Tuning a minibinder against a bacterial HPr domain

The target is a bacterial HPr domain-containing protein. Its binding site is a largely helical surface, where nonpolar side chains lie among polar ones, bordered by loop residues.

Target sequence: MKEKIIVVLNKMGLHARPTAMLVQITNGYQSTVKILKDDFEVDAKSIMGIMTLAAGQGSKLNFVADGPDENEVLVAIENFFKSQFGE

The starting design is a 92-residue minibinder: SAALRRALLERAARAADEAILRVLQNGKEEGGRITIPPEDREEVLGALRAMQAVFGDPEFLGLIDRLARVPDNDFWDVLDPVADRSRELIHQ

Predicted complex (target, then binder):
């Protein structure tokens, strides 16, 4: 089990298209991935679940990965957020 | 019942997730222009209509109708308010 705190830098936040792209990434890994924001926990492989976080610019998201590729999925997620979703 | 309502909604939401991922996977983006296969677009609309059957909300229905009419290039922008409204309705 590994975790990483990632800050949303994109001005529009984690809206529908980047959420779908994030799930496309997380679905490519065997590890389970959860996102903790404030007191909420959602499945990072669920588009509708992630949208419930309403994560805007500046939001701190704690990604918790558990599985055989837990390090690799966290690296992929971090790189995705650093790119600001290609926006 | 509340349990049945939740089960139907969870099934429809999973179908919406799968359809949205197919739109992303099968769509093309060249020079800022998005093209979405019509069948994938219809699967998203069908899943959202299944959610509407549970919600019974006129605003959500209106957003689905708007999503059905927009050009492919505006699909993701109009999906944002759909997702926002569904979040509000789930928490009721």
């Amino acid at each position: 089990m590994k975790e990483k705190i990632i800050v949303v830098l994109n001005k529009m936040g984690l809206h529908a298209r980047p959420t779908a792209m994030l799930v496309q990434i997380t679905n490519g890994y065997q590890s389970t991935v959860k996102i903790l924001k404030d007191d909420f926990e959602v499945d990072a492989k669920s588009i509708m679940g992630i949208m419930t976080l309403a994560a805007g610019q500046g939001s701190k998201l704690n990604f918790v990965a558990d599985g055989p590729d837990e390090n690799e999925v966290l690296v992929a997620i971090e790189n995705f957020f650093k790119s600001q979703f290609g926006e | 019942s509340a349990a049945l309502r939740r089960a139907l909604l969870e099934r429809a939401a999973r179908a919406a997730d799968e359809a949205i991922l197919r739109v992303l996977q099968n769509g093309k983006e060249e020079g800022g222009r998005i093209t979405i296969p019509p069948e994938d677009r219809e699967e998203v609309l069908g899943a959202l209509r299944a959610m509407q059957a549970v919600f019974g909300d006129p605003e959500f229905l209106g957003l689905i109708d708007r999503l059905a009419r927009v050009p492919d290039n505006d699909f993701w922008d109009v999906l944002d308010p759909v997702a926002d409204r569904s979040r509000e309705l789930i928490h009721q």

Every structure and binding effect here comes from computation, and none has been measured. Each step makes one mutation in the binder and compares the variant with the current lead, which is the best design so far and, at first, the starting design.

Step 1. I'm deciding whether to order the D80R variant. Does it bind the target better or worse than the starting design?

Prediction: Worse; binding drops. On binder helix 4, D80 rests against target H15 and hydrogen-bonds to it and to the backbone of target A16. Arginine trades all this for contact with target M51. A long, positive side chain probably cannot replace a short hydrogen-bond acceptor here.

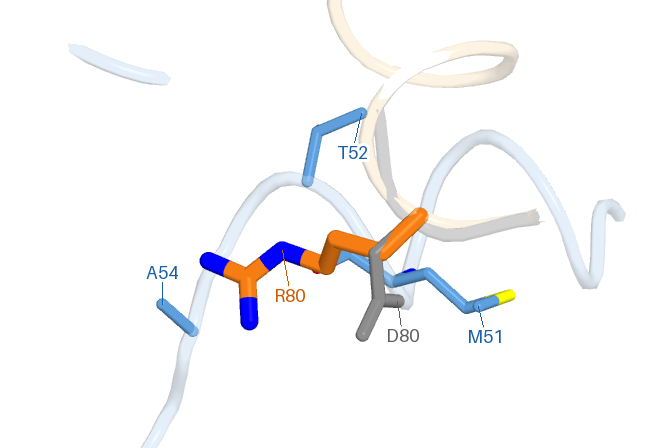
D80R near target M51, T52 and A54, with the old binder laid onto the new pose, the old side chain gray, the new one orange and target residues blue. The close-ups each come from a single predicted structure, whose polar contacts are dashed; the text counts only contacts that most of the models share.

Step 2. Is the A83N variant a poorer binder than the current lead?

Prediction: Yes, a poorer binder. Binder A83, on helix 4, sits against target M51, and asparagine reaches target M48 as well. The added contact may not repay the cost of taking a polar amide out of water and placing it between methionines.

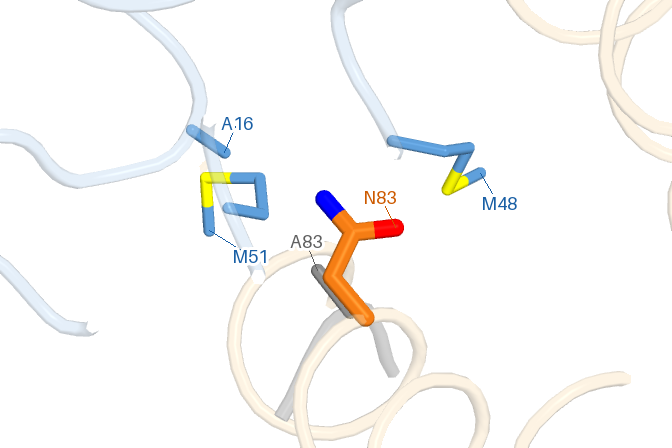
A83N with target A16, M48 and M51.

Step 3. Is the D84N variant worth pursuing for binding?

Prediction: Not for binding, which is essentially unchanged. Either side chain at this helix 4 position only grazes target M51, so the negative charge seems to matter little. The starting design remains the current lead.

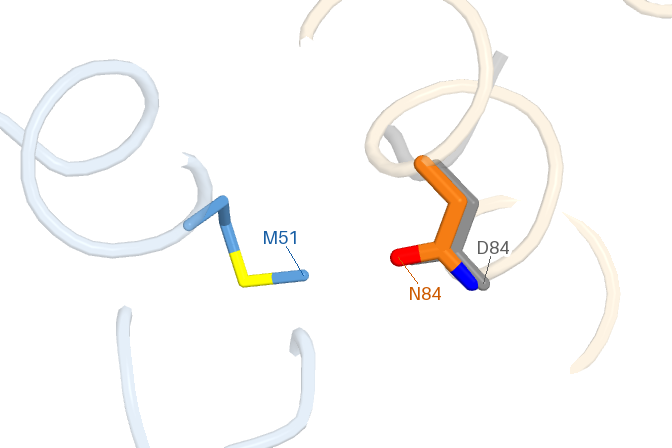
D84N beside target M51.

Step 4. Consider W76D. Does it raise, lower or preserve binding?

Prediction: Lowers it sharply. Binder W76, on helix 4, lies across target A16, R17 and A20. Aspartate replaces that packing with a salt bridge to R17. Among other shifts, binder L21 loses target V23, and binder L24 loses target M21 and Q24. A charge pair appears to be a poor substitute for a broad aromatic face.

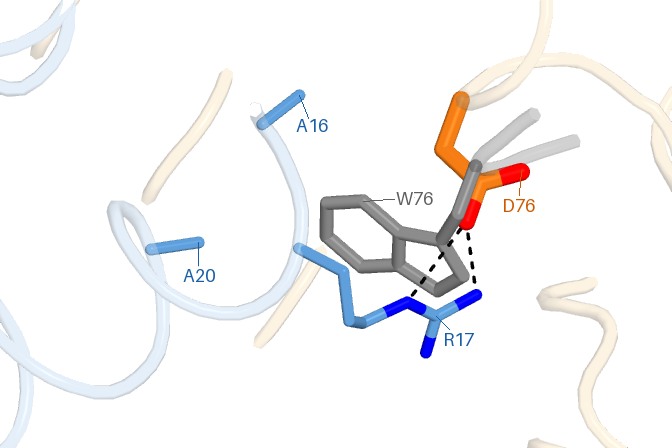
W76D with target A16, R17 and A20.

Step 5. Suppose I order W76Y. Does it bind better or worse than the current lead?

Prediction: Far worse. Tyrosine keeps the contact with target R17 but loses target A16 and A20, and new contacts from binder D17 and D80 do not compensate. Being aromatic is apparently not enough: tryptophan's larger ring system may be needed to cover those alanines.

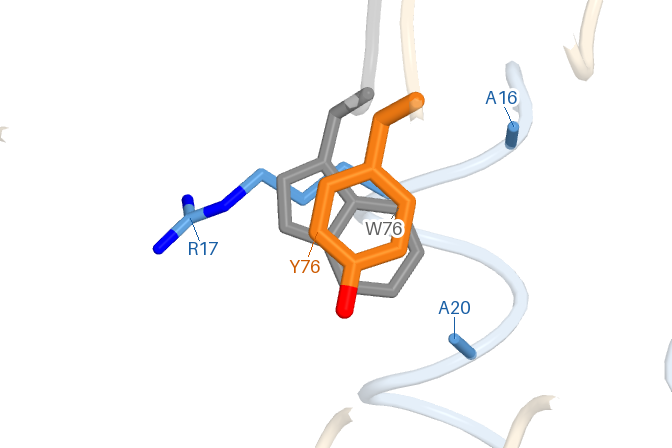
W76Y with target A16, R17 and A20.

Step 6. Is the D17A variant a poorer binder than the current lead?

Prediction: Yes, a far poorer one. Binder D17, on helix 1, hydrogen-bonds to target S46 and to the backbone of target I47 and M48. That backbone begins a helix, where free NH groups typically welcome a carboxylate. Alanine's side chain cannot accept such bonds, which may be why the variant cannot be placed reliably on the target.

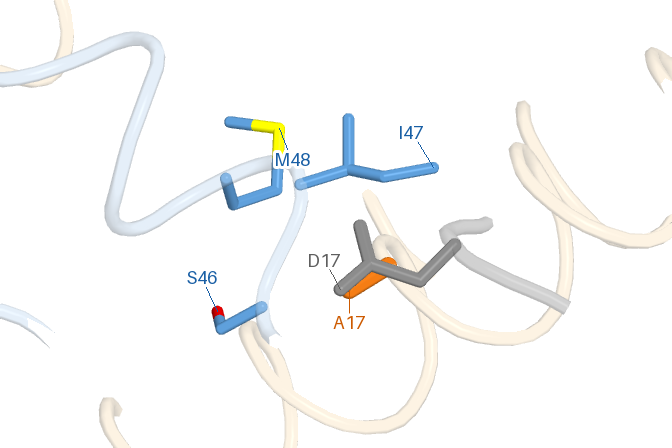
D17A with target S46, I47 and M48.

Step 7. Is the L48F variant worth pursuing for binding?

Prediction: Yes, it binds better. Binder L48, on helix 2, makes no consistent contact with the target, whereas phenylalanine reaches target M48. Binder A16 also gains contact with that methionine, and binder D17 settles against target S46. Aromatic rings pair well with methionine, and this one plausibly fills a gap beside it. The L48F variant becomes the current lead.

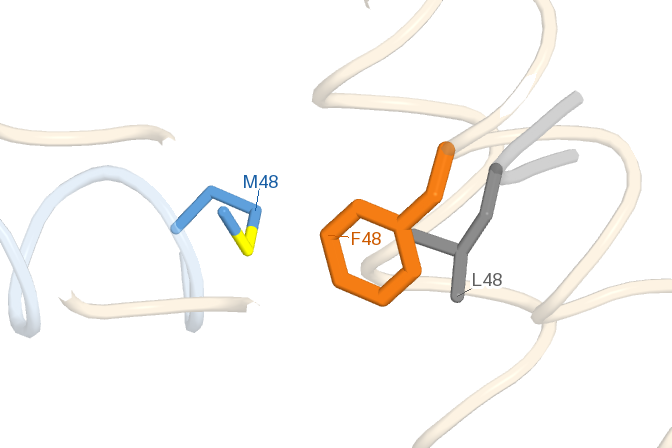
L48F beside target M48.

Step 8. Consider A83N again, now with L48F in place. Does it raise, lower or preserve binding?

Prediction: Lowers it greatly. In this lead, binder A83 only brushes target M51. Asparagine skims target A16, M48 and M51 without settling against them, and binder A16 loses target M48. A polar group in nonpolar surroundings is again the likely problem, though the contacts do not establish why the penalty is larger.

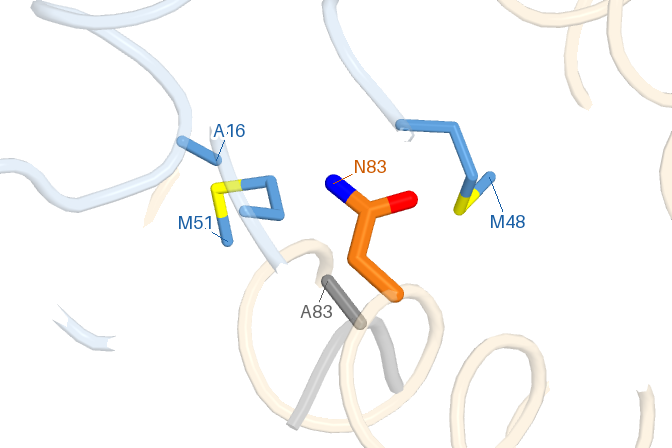
A83N with target A16, M48 and M51.

Step 9. If I order A83L, does it bind better or worse than the current lead?

Prediction: Neither; it is about the same. Leucine turns alanine's light touch into packing against target A16 and M51, but binder A16 loses target M48, so gains and losses may cancel. Since leucine is tolerated, asparagine's polarity looks more troublesome than its size. The lead keeps A83.

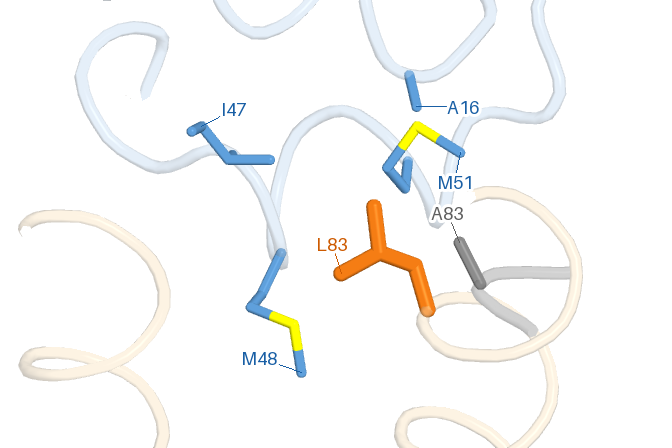
A83L with target A16, I47, M48 and M51.

Step 10. Is the R87P variant a poorer binder than the current lead?

Prediction: Yes, much poorer. Binder R87 leans on target T52, and with proline there, no trustworthy bound arrangement emerges. Proline lacks the backbone NH that a helix relies on, so it probably distorts binder helix 4, which carries much of the interface.

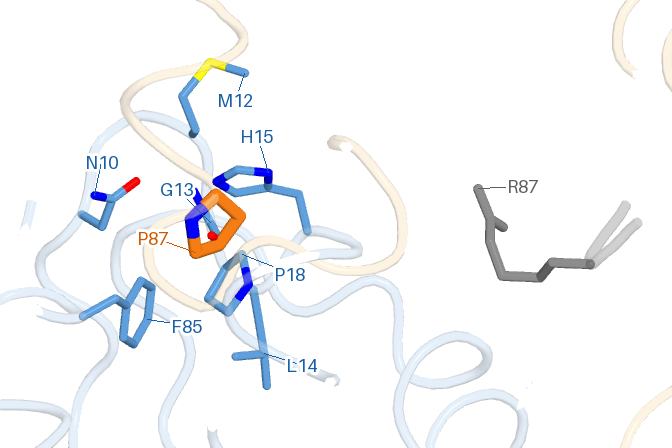
R87P, with the variant laid onto the earlier design's pose, near target residues including M12, L14, H15 and P18.

Step 11. Is the I34L variant worth pursuing for binding?

Prediction: Yes, it binds better. Binder I34, on strand 2, grazes target R17, while leucine has no lasting contact with the target. The contacts do not explain the gain, although an effect on the binder's own packing is possible. I34L joins L48F in the current lead.

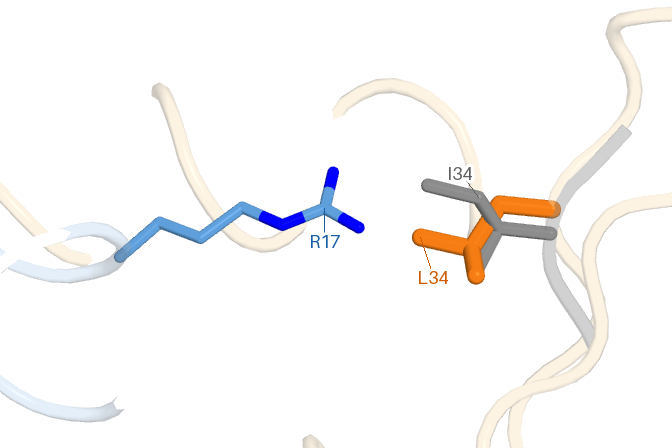
I34L near target R17.

Step 12. Consider D80W. Does it raise, lower or preserve binding?

Prediction: Lowers it by a wide margin. Tryptophan lies against target H15, M51 and A54, but gives up aspartate's hydrogen bonds to target H15 and the target A16 backbone. As with arginine, packing from a large side chain seems unable to replace polar bonding at the start of this target helix.

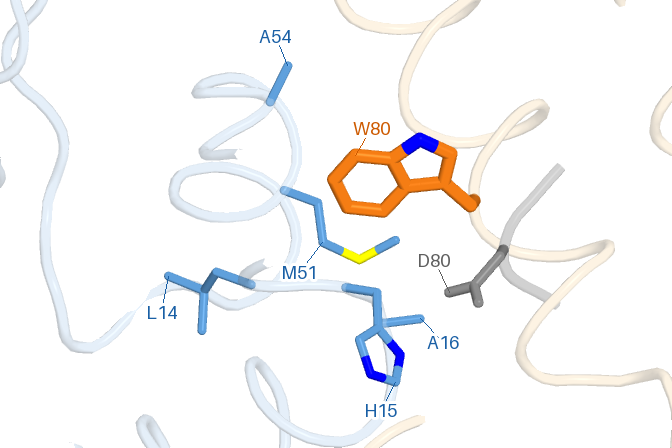
D80W with target H15, A16, M51 and A54.

Step 13. I'm weighing an order for Q25T. Does it bind better or worse than the current lead?

Prediction: Neither; binding is about the same. Binder Q25, on helix 1, hardly meets target Q24, while threonine forms a hydrogen bond to it. Water competes for such bonds, which may leave little net benefit. The mutation is not carried forward.

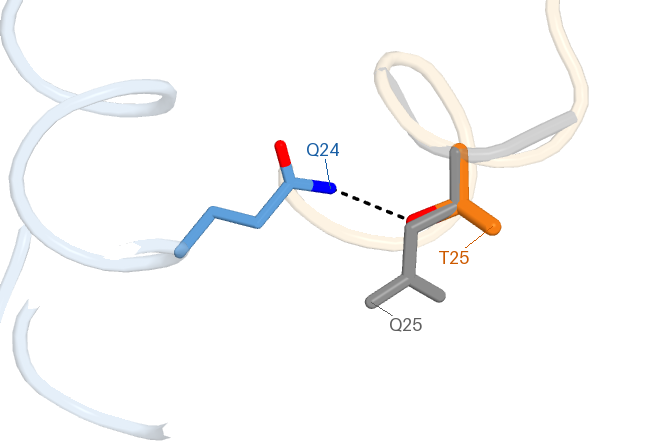
Q25T beside target Q24.

Step 14. Is the D17E variant a poorer binder than the current lead?

Prediction: Yes, a poorer binder. Glutamate still touches target S46 and I47 and bonds to the I47 backbone, but loses the hydrogen bonds to S46 and the target M48 backbone. Binder A13 and A16 also lose M48, and binder D80 loses its bond to target H15. With the charge unchanged, the extra length is the likely cause.

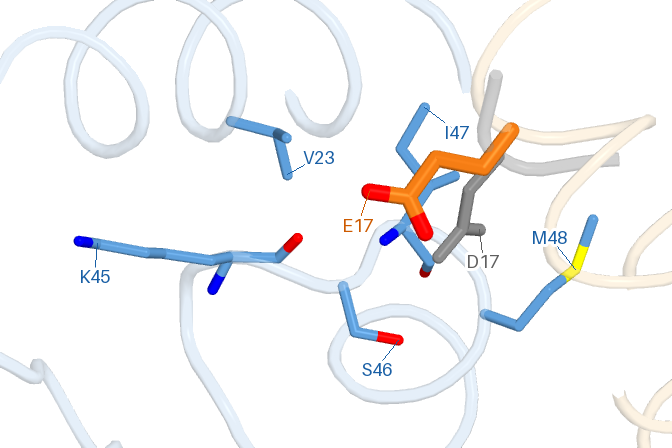
D17E with target K45, S46, I47 and M48.

Step 15. Is the D17L variant worth pursuing for binding?

Prediction: No, it binds far worse. Leucine branches much as aspartate does, but its side chain offers no hydrogen bonds to target S46 or the neighboring backbone. As with alanine, the modelled complex is too uncertain to read contacts from. Together, the variants at this position suggest that both the carboxylate and its reach matter.

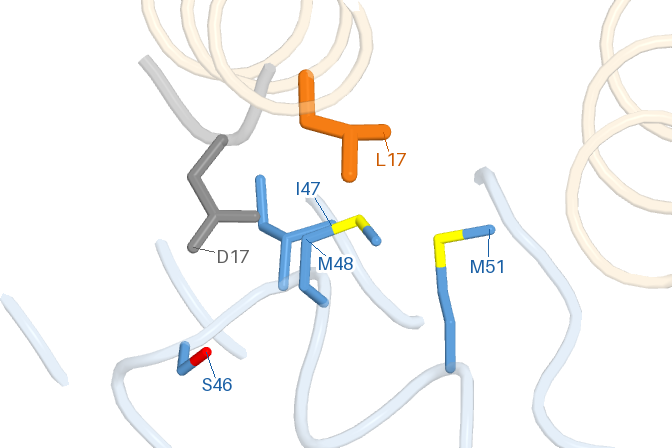
D17L with target S46, I47, M48 and M51.

Step 16. Consider S86H. Does it raise, lower or preserve binding?

Prediction: Raises it. Binder S86, on helix 4, scarcely reaches target M48, while histidine rests against it. Binder M51 also meets target M48, binder A83 meets target M51, and binder I90 meets target T52. Closer packing around the methionines appears to outweigh a lost hydrogen bond between binder D80 and target H15. S86H joins L48F and I34L in the current lead.

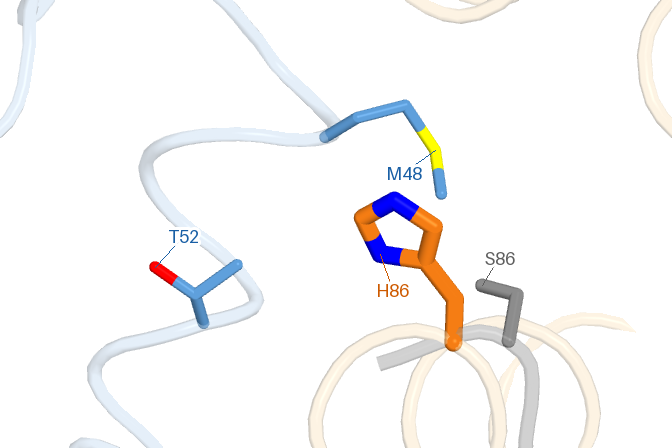
S86H with target M48 and T52.

Step 17. Say I order R87K. Does it bind better or worse than the current lead?

Prediction: Neither; it is about the same. Lysine lies against target T52 and A54 just as arginine does, though binder I90 loses T52. Either long, positive, helix-friendly residue seems to serve. The lead keeps R87.

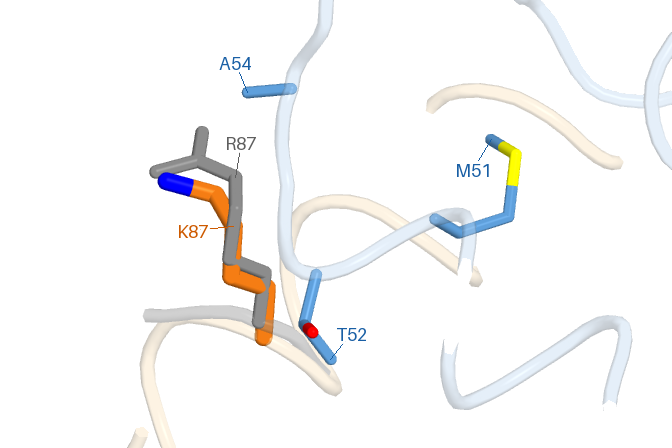
R87K with target M51, T52 and A54.

Step 18. Is the L24H variant a poorer binder than the current lead?

Prediction: No, a roughly equivalent one. On binder helix 1, histidine covers target A20, M21 and Q24, as leucine does. Binder Q25 gains a hydrogen bond to target Q24, while binder L21 loses target V23 and I47. This partly polar patch seems to accept either side chain, and the lead keeps L24.

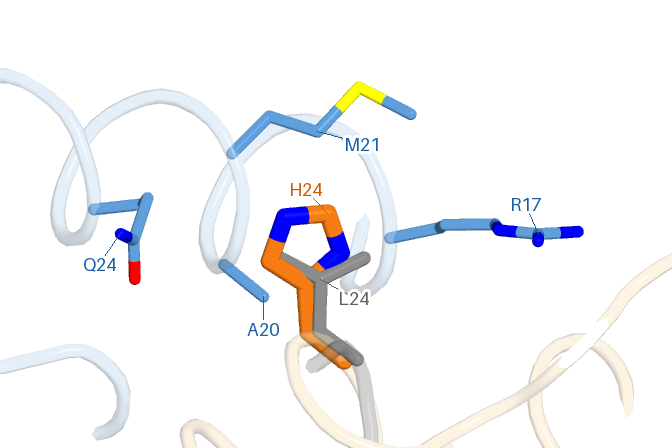
L24H with target R17, A20, M21 and Q24.

Step 19. Is the L79Y variant worth pursuing for binding?

Prediction: No, it binds much worse. Both leucine and tyrosine at this helix 4 position touch target A16. Binder D80 gains packing against that same alanine, while the binder's own A16 loses target M48. These small shifts do not explain so large a drop, though the bigger ring and its hydroxyl may fit poorly.

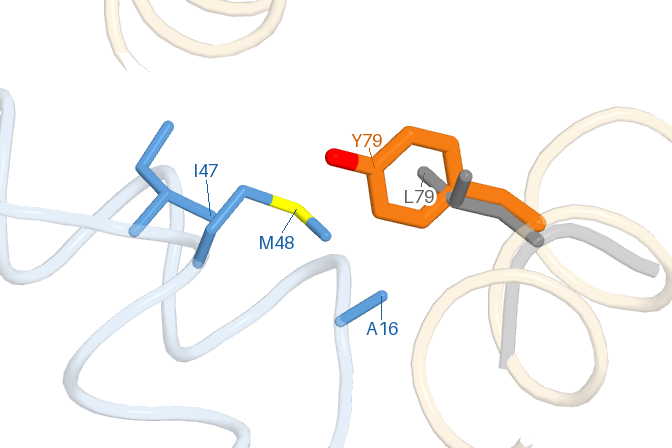
L79Y with target A16, I47 and M48.

The best design of the series carries I34L, L48F and S86H, and is predicted to bind far better than the starting design.

Final sequence: SAALRRALLERAARAADEAILRVLQNGKEEGGRLTIPPEDREEVLGAFRAMQAVFGDPEFLGLIDRLARVPDNDFWDVLDPVADRHRELIHQ

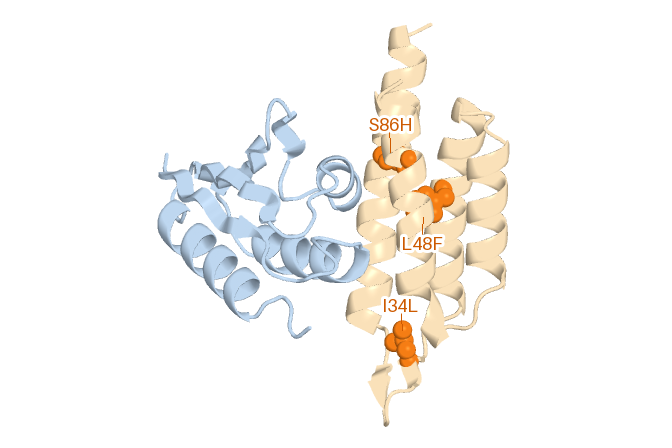
The whole final complex, with the target pale blue, the binder pale orange and the side chains that differ from the start as orange spheres.

Against this target, the predictions favor short carboxylates aimed at the starts of target helices. Binder D17 meets target S46 and the backbone of I47 and M48, where even glutamate falls short, and binder D80 meets the backbone of target A16. They also favor tryptophan at binder position 76, covering target A16, R17 and A20, and leucine over tyrosine at 79.

Around target M48, the predictions favor fuller packing, supplied by the rings of binder F48 and H86. Leucine is preferred at binder position 34 for reasons that remain unclear. Binder I20 and L21 add nonpolar contact and binder E29 forms a salt bridge with target R17, but no step tests them.

The modelled binder has some freedom: leucine or histidine at 24, glutamine or threonine at 25, alanine or leucine at 83, aspartate or asparagine at 84, and arginine or lysine at 87. The predictions argue against a polar amide at 83, a proline at 87, a smaller side chain at 76, and giving up the backbone hydrogen bonds made by D17 or D80 in exchange for bulk.